Mutating a nanobody against nuclear transport factor 2

The target is nuclear transport factor 2 from Schizosaccharomyces pombe: MADYNALATQFTQFYYQTFDSDRSQLSSLYREESMLSFEGAQLQGTKAIVEKLVSLPFQRVQHRISTLDAQPTGTTGSVIVMVTGELLLDEEQMAQRYSQVFHLVNNNGNYYVLNDLFRLNYG

The starting binder is a nanobody (VHH) of 124 residues: QVQLQESGGGLVQAGGSLRLSCTTSGRTSSLATVSWFRQAPGEEREFVGAIVISIGVAYYADSVKGRFTISRDNAKNTFYLQMNSLKTEDTAVYYCAAALNLENIGSPEGADYWGQGTQVTVSS

A model of the two together, with the target as the first chain:
């Protein structure tokens, strides 16, 4: 992949479409070495990460990306992605703002999330 | 300007396995996804699963999750649908489809190119 911006855009579109429709399917994106920081709580491994995401207290969610930045992390095709955006939960009329960072590791053309940092933005 | 050709369909006993192939040709570098759909007689086309080409990750309909797997070869010209633990309800014409973007994954309207289809028949 020569265009890390295109890859980051496609990944985040896929991630949020999957999250918003069936977040249990995100398990294929994480590995045993993957880590998620979710509002400061740290989890490691596919099972722990996906269980956390599935357990979040809402039935419906919609992510809307506001900004996206991407950079290669070395020469292997791996990419760091920073997203800012909005979440609309259930029947809420006001969106919550968030930031999320993904470190996407290239494993022979198959990417996975090694690091995932998620924060709601309060100010 | 992209052509898709399915192969590997046939008759199989319930509980058995079958692997379908979708060979892509033409201007394939612009493709974002390859998807599998199926259509039983008298029914609408049903989403089976998709793979996002740039990242190699697959997404499946609930009806096949855990039984079907999408993969690709190293050259990325051929995509496979491995179907295990087949049921008579899986009997259908299976289509591969390709899309130029990720919008409407899982919907036939999101596909830009279609194959001709290959029949899979699962007997009891």
């Amino acid at each position: 992949m020569a265009d890390y911006n295109a890859l980051a855009t496609q990944f985040t579109q896929f991630y949020y479409q999957t999250f918003d429709s069936d977040r249990s399917q995100l398990s294929s994106l994480y590995r045993e070495e993957s880590m998620l920081s979710f509002e400061g709580a740290q989890l490691q491994g596919t099972k722990a990460i996906v269980e956390k995401l599935v357990s979040l207290p809402f039935q419906r969610v919609q992510h809307r990306i506001s900004t996206l930045d991407a950079q290669p992390t070395g020469t292997t095709g791996s990419v760091i992605v920073m997203v800012t955006g909005e979440l609309l939960l259930d029947e809420e009329q006001m969106a919550q703002r968030y930031s999320q960072v993904f470190h996407l590791v290239n494993n022979n053309g198959n990417y996975y999330v090694l690091n995932d940092l998620f924060r709601l933005n309060y100010g | 300007q992209v052509q898709l050709q399915e192969s590997g369909g046939g008759l199989v006993q319930a509980g058995g396995s079958l692997r379908l192939s979708c060979t892509t040709s033409g201007r394939t570098s612009s493709l974002a996804t390859v998807s599998w759909f199926r259509q039983a007689p008298g029914e609408e086309r049903e989403f089976v699963g998709a793979i996002v080409i740039s990242i190699g990750v697959a997404y499946y309909a609930d009806s096949v999750k855990g039984r079907f797997t999408i993969s690709r070869d190293n050259a990325k010209n051929t995509f496979y649908l491995q179907m295990n633990s087949l049921k008579t309800e899986d009997t259908a014409v299976y289509y591969c489809a390709a899309a130029l973007n990720l919008e409407n994954i899982g919907s036939p309207e999101g596909a830009d190119y279609w194959g001709q289809g290959t029949q899979v028949t699962v007997s009891s």

Residues are numbered sequentially along each chain, not by an antibody scheme. The site is a largely helical face of the target, where hydrophobic Phe11, Phe14 and Leu29 lie among polar residues such as Gln10, Gln13, Gln17 and Gln25. The target also contributes Asn110 and Tyr111 from a strand, and Asp22 and Gly109 from loops. The starting nanobody meets this face mainly through CDR2, with help from CDR3 and the framework. All structures and outcomes here are computed by a structural model, so they are plausible predictions that no measurement has confirmed.

1. What happens when CDR2 takes the mutation Ala58Thr, at an alanine that only grazes the target's Ser28? The variant ranks far worse than the starting design, which remains the running best. The model cannot place it on the target with confidence, so there are no new contacts to interpret. Threonine branches right next to the backbone, and this position may lack room for more than a very small side chain.

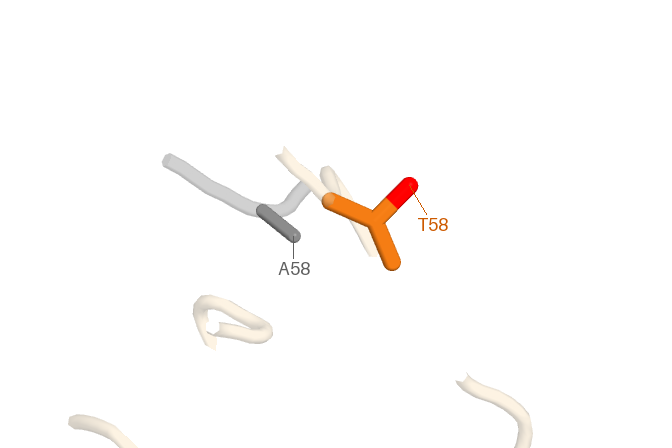
Ala58Thr in close-up, with the old side chain gray and the new one orange; target residues are blue in these views, though none is near enough to be drawn here. These views use one predicted model apiece and draw its polar contacts as dashes; some don't hold up in repeat predictions, and the text doesn't count them.

2. How does Val52Ile fare, adding one carbon to a CDR2 valine that rests against the target's Phe14? It ranks far worse than the running best, and valine stays. No reliable arrangement of the complex emerges. The two side chains are chemically much alike, which points to size or shape as the cause: valine may already fill the space beside the target's ring.

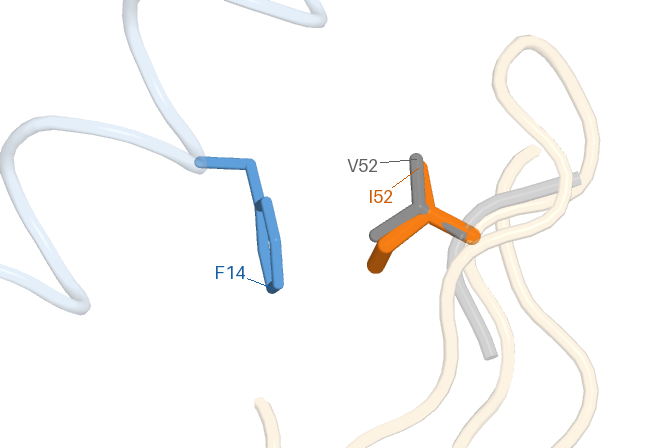
The binder's Val52Ile mutation, shown with target Phe14.

3. Tyr59 in CDR2 lies against the target's Phe14, Thr18 and Gln25 and hydrogen bonds to its Ser21, so what does Tyr59Lys do? This variant ranks far better and becomes the running best, carrying Lys59 forward. Of the tyrosine's partners, the lysine keeps only Phe14, and the binder's Ile55 loses its own contact with that ring. The contacts do not explain the gain. One possibility is that a slim, flexible chain fits here more easily than a rigid ring, touching Phe14 with its hydrocarbon stem while its charged tip stays in water.

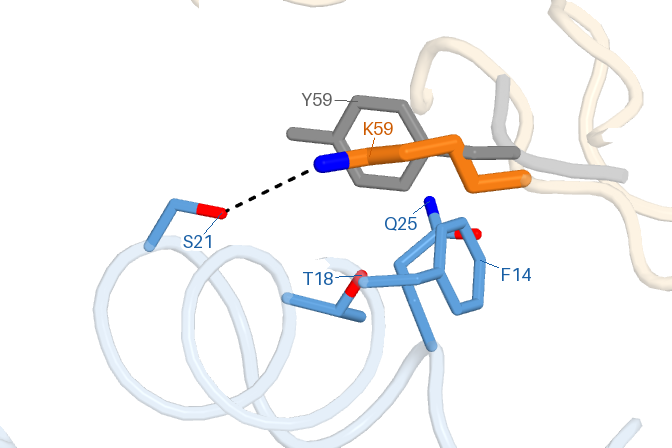
Tyr59Lys on the binder, with target residues Phe14, Thr18, Ser21 and Gln25.

4. What comes of Ile55Glu, at a CDR2 residue that nestles against the target's Leu7, Phe11 and Tyr111 and shares a backbone hydrogen bond with Tyr111? The result ranks far worse than the running best and is dropped. The model finds no convincing way to seat it. A likely reason is that glutamate would have to shed water from its charged group to sit among these hydrophobic side chains, none of which offers a positive charge in return.

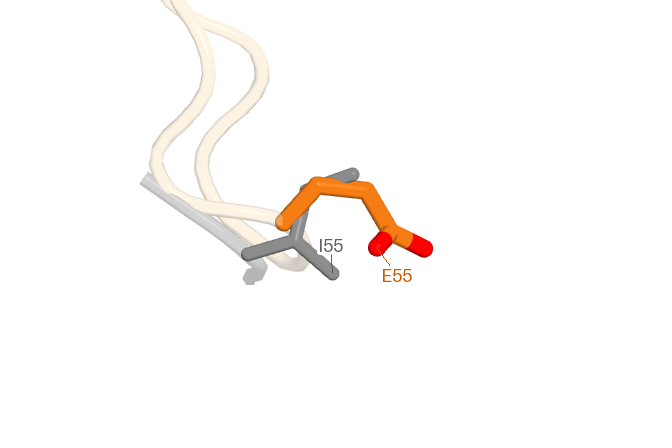
Ile55Glu, with the earlier binder superimposed on the new pose and no target residue near enough to be drawn.

5. In CDR3, Leu102 touches the target's Gln10 and Phe14 and makes a backbone hydrogen bond to its Gln17; what is the effect of Leu102Asn? The ranking hardly moves, and the running best keeps leucine. Asn102 contacts target Gln10 and Gln13, hydrogen bonds to the backbone of Gln10, and uses its own backbone to bond with Gln13 and Gln17, but it no longer touches Phe14. The binder's Ala32 also reaches target Gln10, and the backbones of its Glu103 and Ile105 bond to target Gln17. The polar gains may simply offset the lost hydrophobic contact, since hydrogen bonds at a surface largely replace bonds to water.

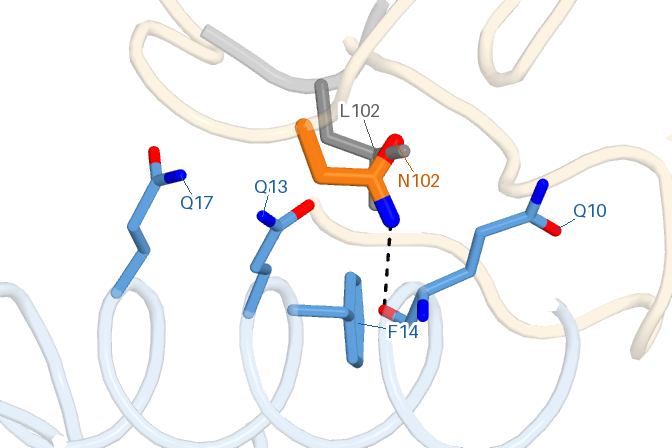
The binder's Leu102Asn mutation beside target Gln10, Gln13, Phe14 and Gln17.

6. What does Ala58Ile do in CDR2, where the alanine's backbone now hydrogen bonds to the target's Ser28? The variant ranks far worse, so Ala58 is retained. Isoleucine only brushes Ser28, and the backbone bond is gone. The binder's framework loses hydrogen bonds too, from the backbone of Tyr60 to target Gln25 and from Arg72 to target Gly109 and Asn110. Together with the threonine result, this suggests that a larger, branched residue at position 58 disturbs how the neighbouring surface of the nanobody sits on the target.

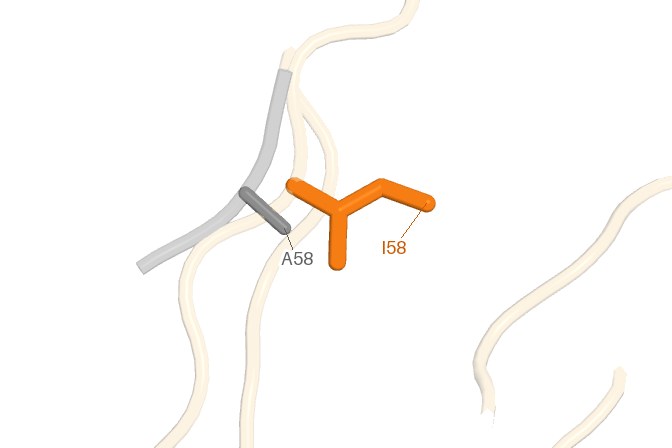
Ala58Ile on the binder, with no target residue close enough to appear.

7. How does the design respond to Val52Met, which puts an unbranched, flexible side chain where the CDR2 valine meets the target's Phe14? It ranks far worse than the running best and is set aside. Its position on the target is too uncertain to describe. Methionine and isoleucine are both hydrophobic and both larger than valine, so a tight limit on space is a reasonable reading of the two results.

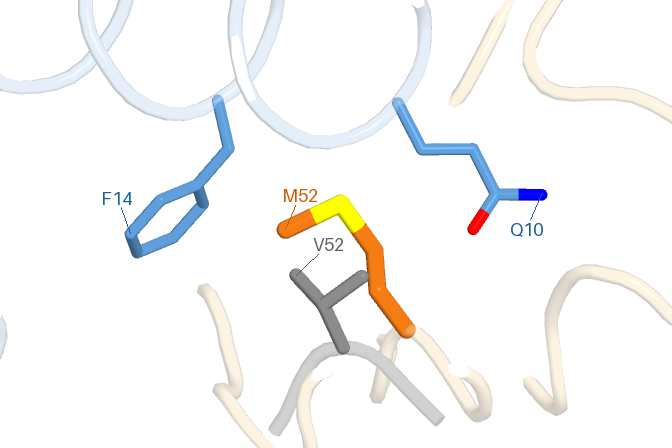
Val52Met on the binder, drawn with target Gln10 and Phe14.

8. Val57 in CDR2 sits against the target's Phe14 and Leu29, so what follows from Val57Phe? The variant ranks about level with the running best, and the mutation is not carried forward. Phe57 keeps both partners and extends to target Thr18 and Leu26, while the binder's Leu102 picks up target Gln13. There appears to be room for a ring at this position, but the wider contact brings no clear predicted benefit.

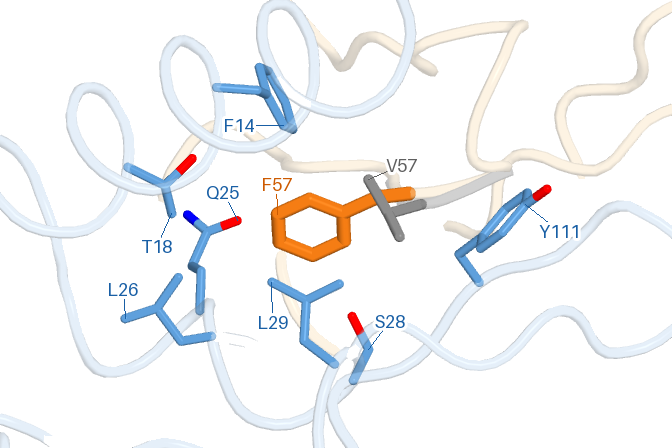
The binder's Val57Phe mutation among target Phe14, Thr18, Gln25, Leu26, Ser28, Leu29 and Tyr111.

9. What about Ile55Tyr, which brings an aromatic ring to the CDR2 position that contacts the target's Leu7, Phe11 and Tyr111? This one ranks far worse, leaving isoleucine in the running best. The model gives no trustworthy placement, so the tyrosine's apparent neighbours say little. Tyrosine is probably too bulky for a spot where the binder's backbone must also come close enough to hydrogen bond with that of target Tyr111.

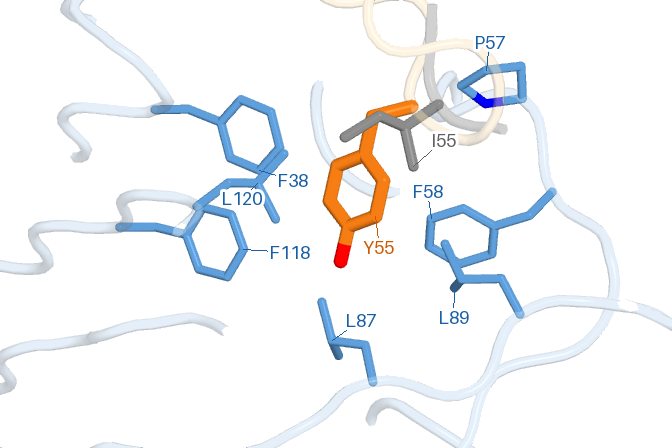
Ile55Tyr, with the earlier binder superimposed on the new pose and target residues including Phe38, Phe58, Leu87, Leu89 and Phe118.

10. Ile105 in CDR3 makes only glancing contact with the target's Phe14 and Gln17; how does Ile105Gln turn out? It ranks better, and Gln105 joins Lys59 in the running best. The glutamine skims the same target residues just as lightly, while the binder's Leu102 gains a contact with target Gln13. These small shifts offer no clear explanation. A neutral polar side chain may suit the edge of the interface better than a hydrophobic one that finds little to bury itself against.

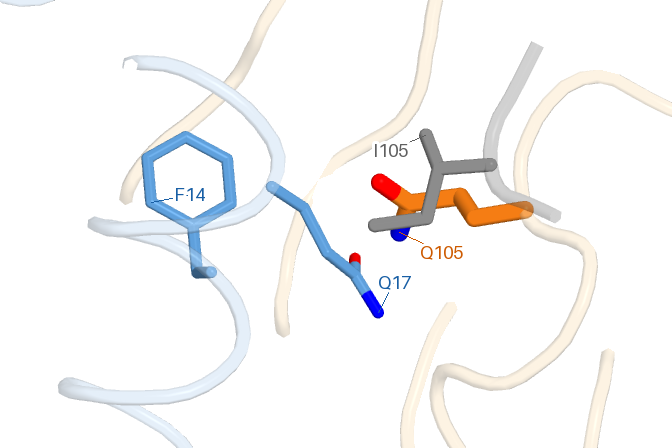
Ile105Gln on the binder, shown with target Phe14 and Gln17.

11. What is the effect of Leu102Ile, a swap of isomers in CDR3, where leucine now touches the target's Gln13 and Phe14 and bonds through its backbone to target Gln17? The variant ranks worse, and Leu102 stays. Ile102 contacts target Gln10, Gln13 and Phe14 but gives up the bond to Gln17. The binder's Gln105 now leans on Phe14 and hydrogen bonds to Gln17 through both backbone and side chain, while its Lys65 loses a salt bridge with target Asp22. Moving the branch nearer the backbone may shift the loop and the nanobody's seating, with losses that outweigh the gains.

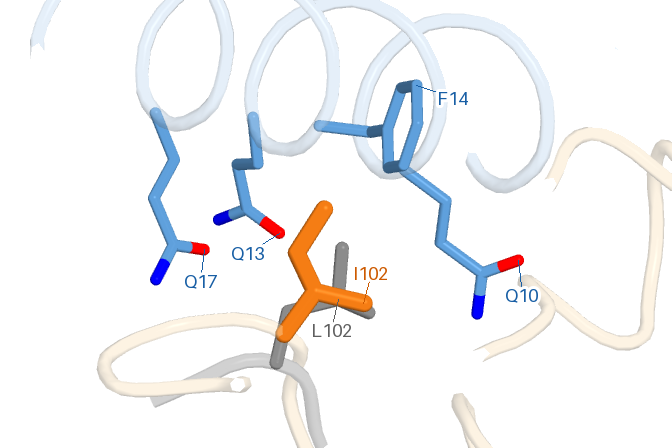
The binder's Leu102Ile mutation with target Gln10, Gln13, Phe14 and Gln17.

12. With Lys59 and Gln105 in the binder and Val52 still against the target's Phe14, how does Val52Ile do in this background? Once again it ranks far worse than the running best and is discarded. This time the contacts can be read: Ile52 touches Phe14 as valine does and gains no new partner, while the binder's Leu102 loses its backbone hydrogen bond to target Gln17. The extra carbon may nudge CDR3 out of position, which would fit the idea that space at position 52 is tight.

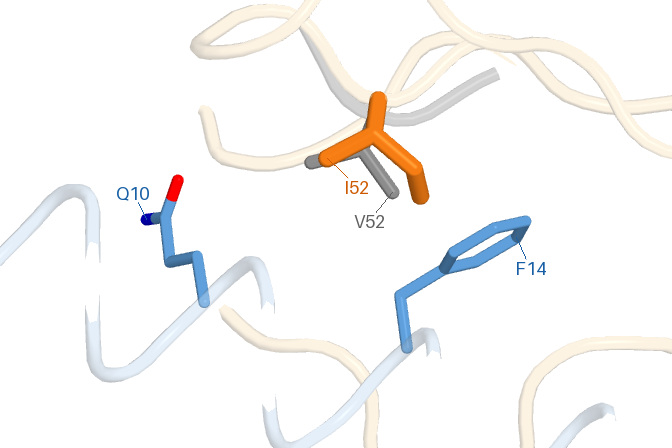
Val52Ile on the binder, next to target Gln10 and Phe14.

13. What happens with Gln105Arg, at the CDR3 glutamine that lies just within reach of the target's Phe14 and Gln17? The ranking is far worse, so glutamine is kept. The model cannot settle on a dependable complex, leaving no contacts to explain the drop. Arginine's length or positive charge may be at fault, given that the shorter, neutral isoleucine and glutamine are both accommodated.

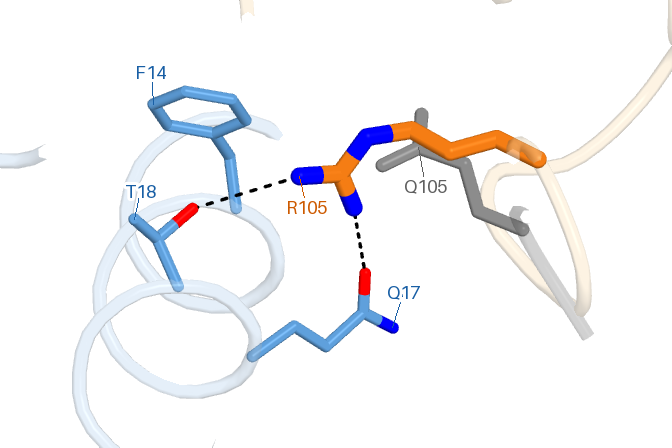
The binder's Gln105Arg mutation, drawn with target Phe14, Gln17 and Thr18.

14. How does Ile55Val fare, removing one carbon from the CDR2 residue that touches the target's Leu7, Phe11 and Tyr111 and pairs with the backbone of Tyr111? It ranks better and becomes the running best. Val55 preserves all of those interactions, and the binder's Val57 now reaches target Phe11 as well. The smaller side chain probably lets CDR2 settle more snugly while keeping the hydrophobic character that glutamate lacks and avoiding the bulk of tyrosine.

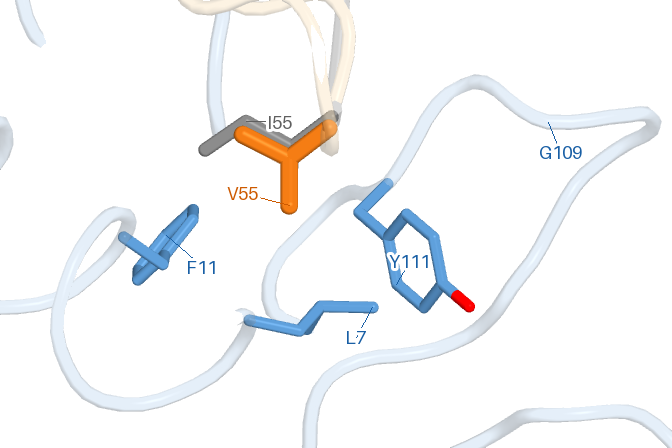
Ile55Val on the binder, with target Leu7, Phe11, Gly109 and Tyr111.

The best design overall combines Ile55Val, Tyr59Lys and Ile105Gln. It ranks far better than the starting nanobody, and the model is confident in its interface.

Its sequence is: QVQLQESGGGLVQAGGSLRLSCTTSGRTSSLATVSWFRQAPGEEREFVGAIVISVGVAKYADSVKGRFTISRDNAKNTFYLQMNSLKTEDTAVYYCAAALNLENQGSPEGADYWGQGTQVTVSS

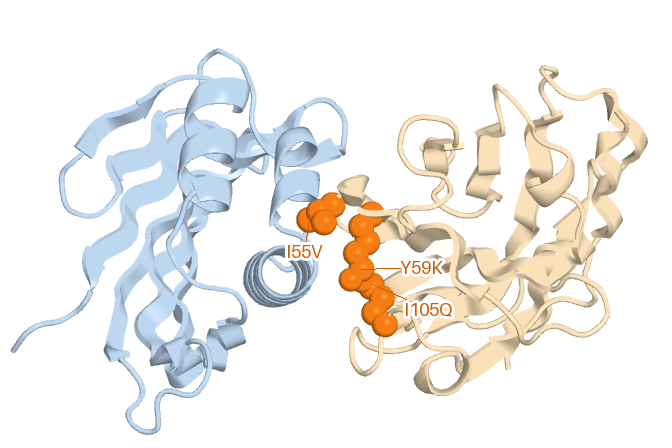
The whole final complex, with the target pale blue, the binder pale orange and the side chains that differ from the start as orange spheres.

Against this target, the predictions favor a binder that covers the hydrophobic patch around Phe11 and Phe14 with compact CDR2 side chains. The binder's Val52 meets target Phe14, its Val55 fits against target Leu7, Phe11 and Tyr111, and its Val57 spans target Phe11, Phe14 and Leu29. Of these positions, only 57 accepts a larger residue among those tried. Alanine is preferred at binder position 58, and lysine is strongly preferred to tyrosine at 59. In CDR3, leucine and asparagine serve about equally at 102, and neutral, polar glutamine is the best residue tried at 105.

Polar contacts surround this core in the favored design: binder Ser54 to target Gln10, the Val55 backbone to target Tyr111, the Tyr60 backbone to target Gln25, Lys65 to target Asp22, Arg72 to target Gly109 and Asn110, and the Leu102 backbone to target Gln17. They look worth preserving, although no variant isolates their individual value. The predictions argue against enlarging binder positions 52 or 58, placing glutamate or tyrosine at 55, and using isoleucine at 102 or arginine at 105. At this site they favor side chains of the right size and polarity over ones that merely touch more of the target.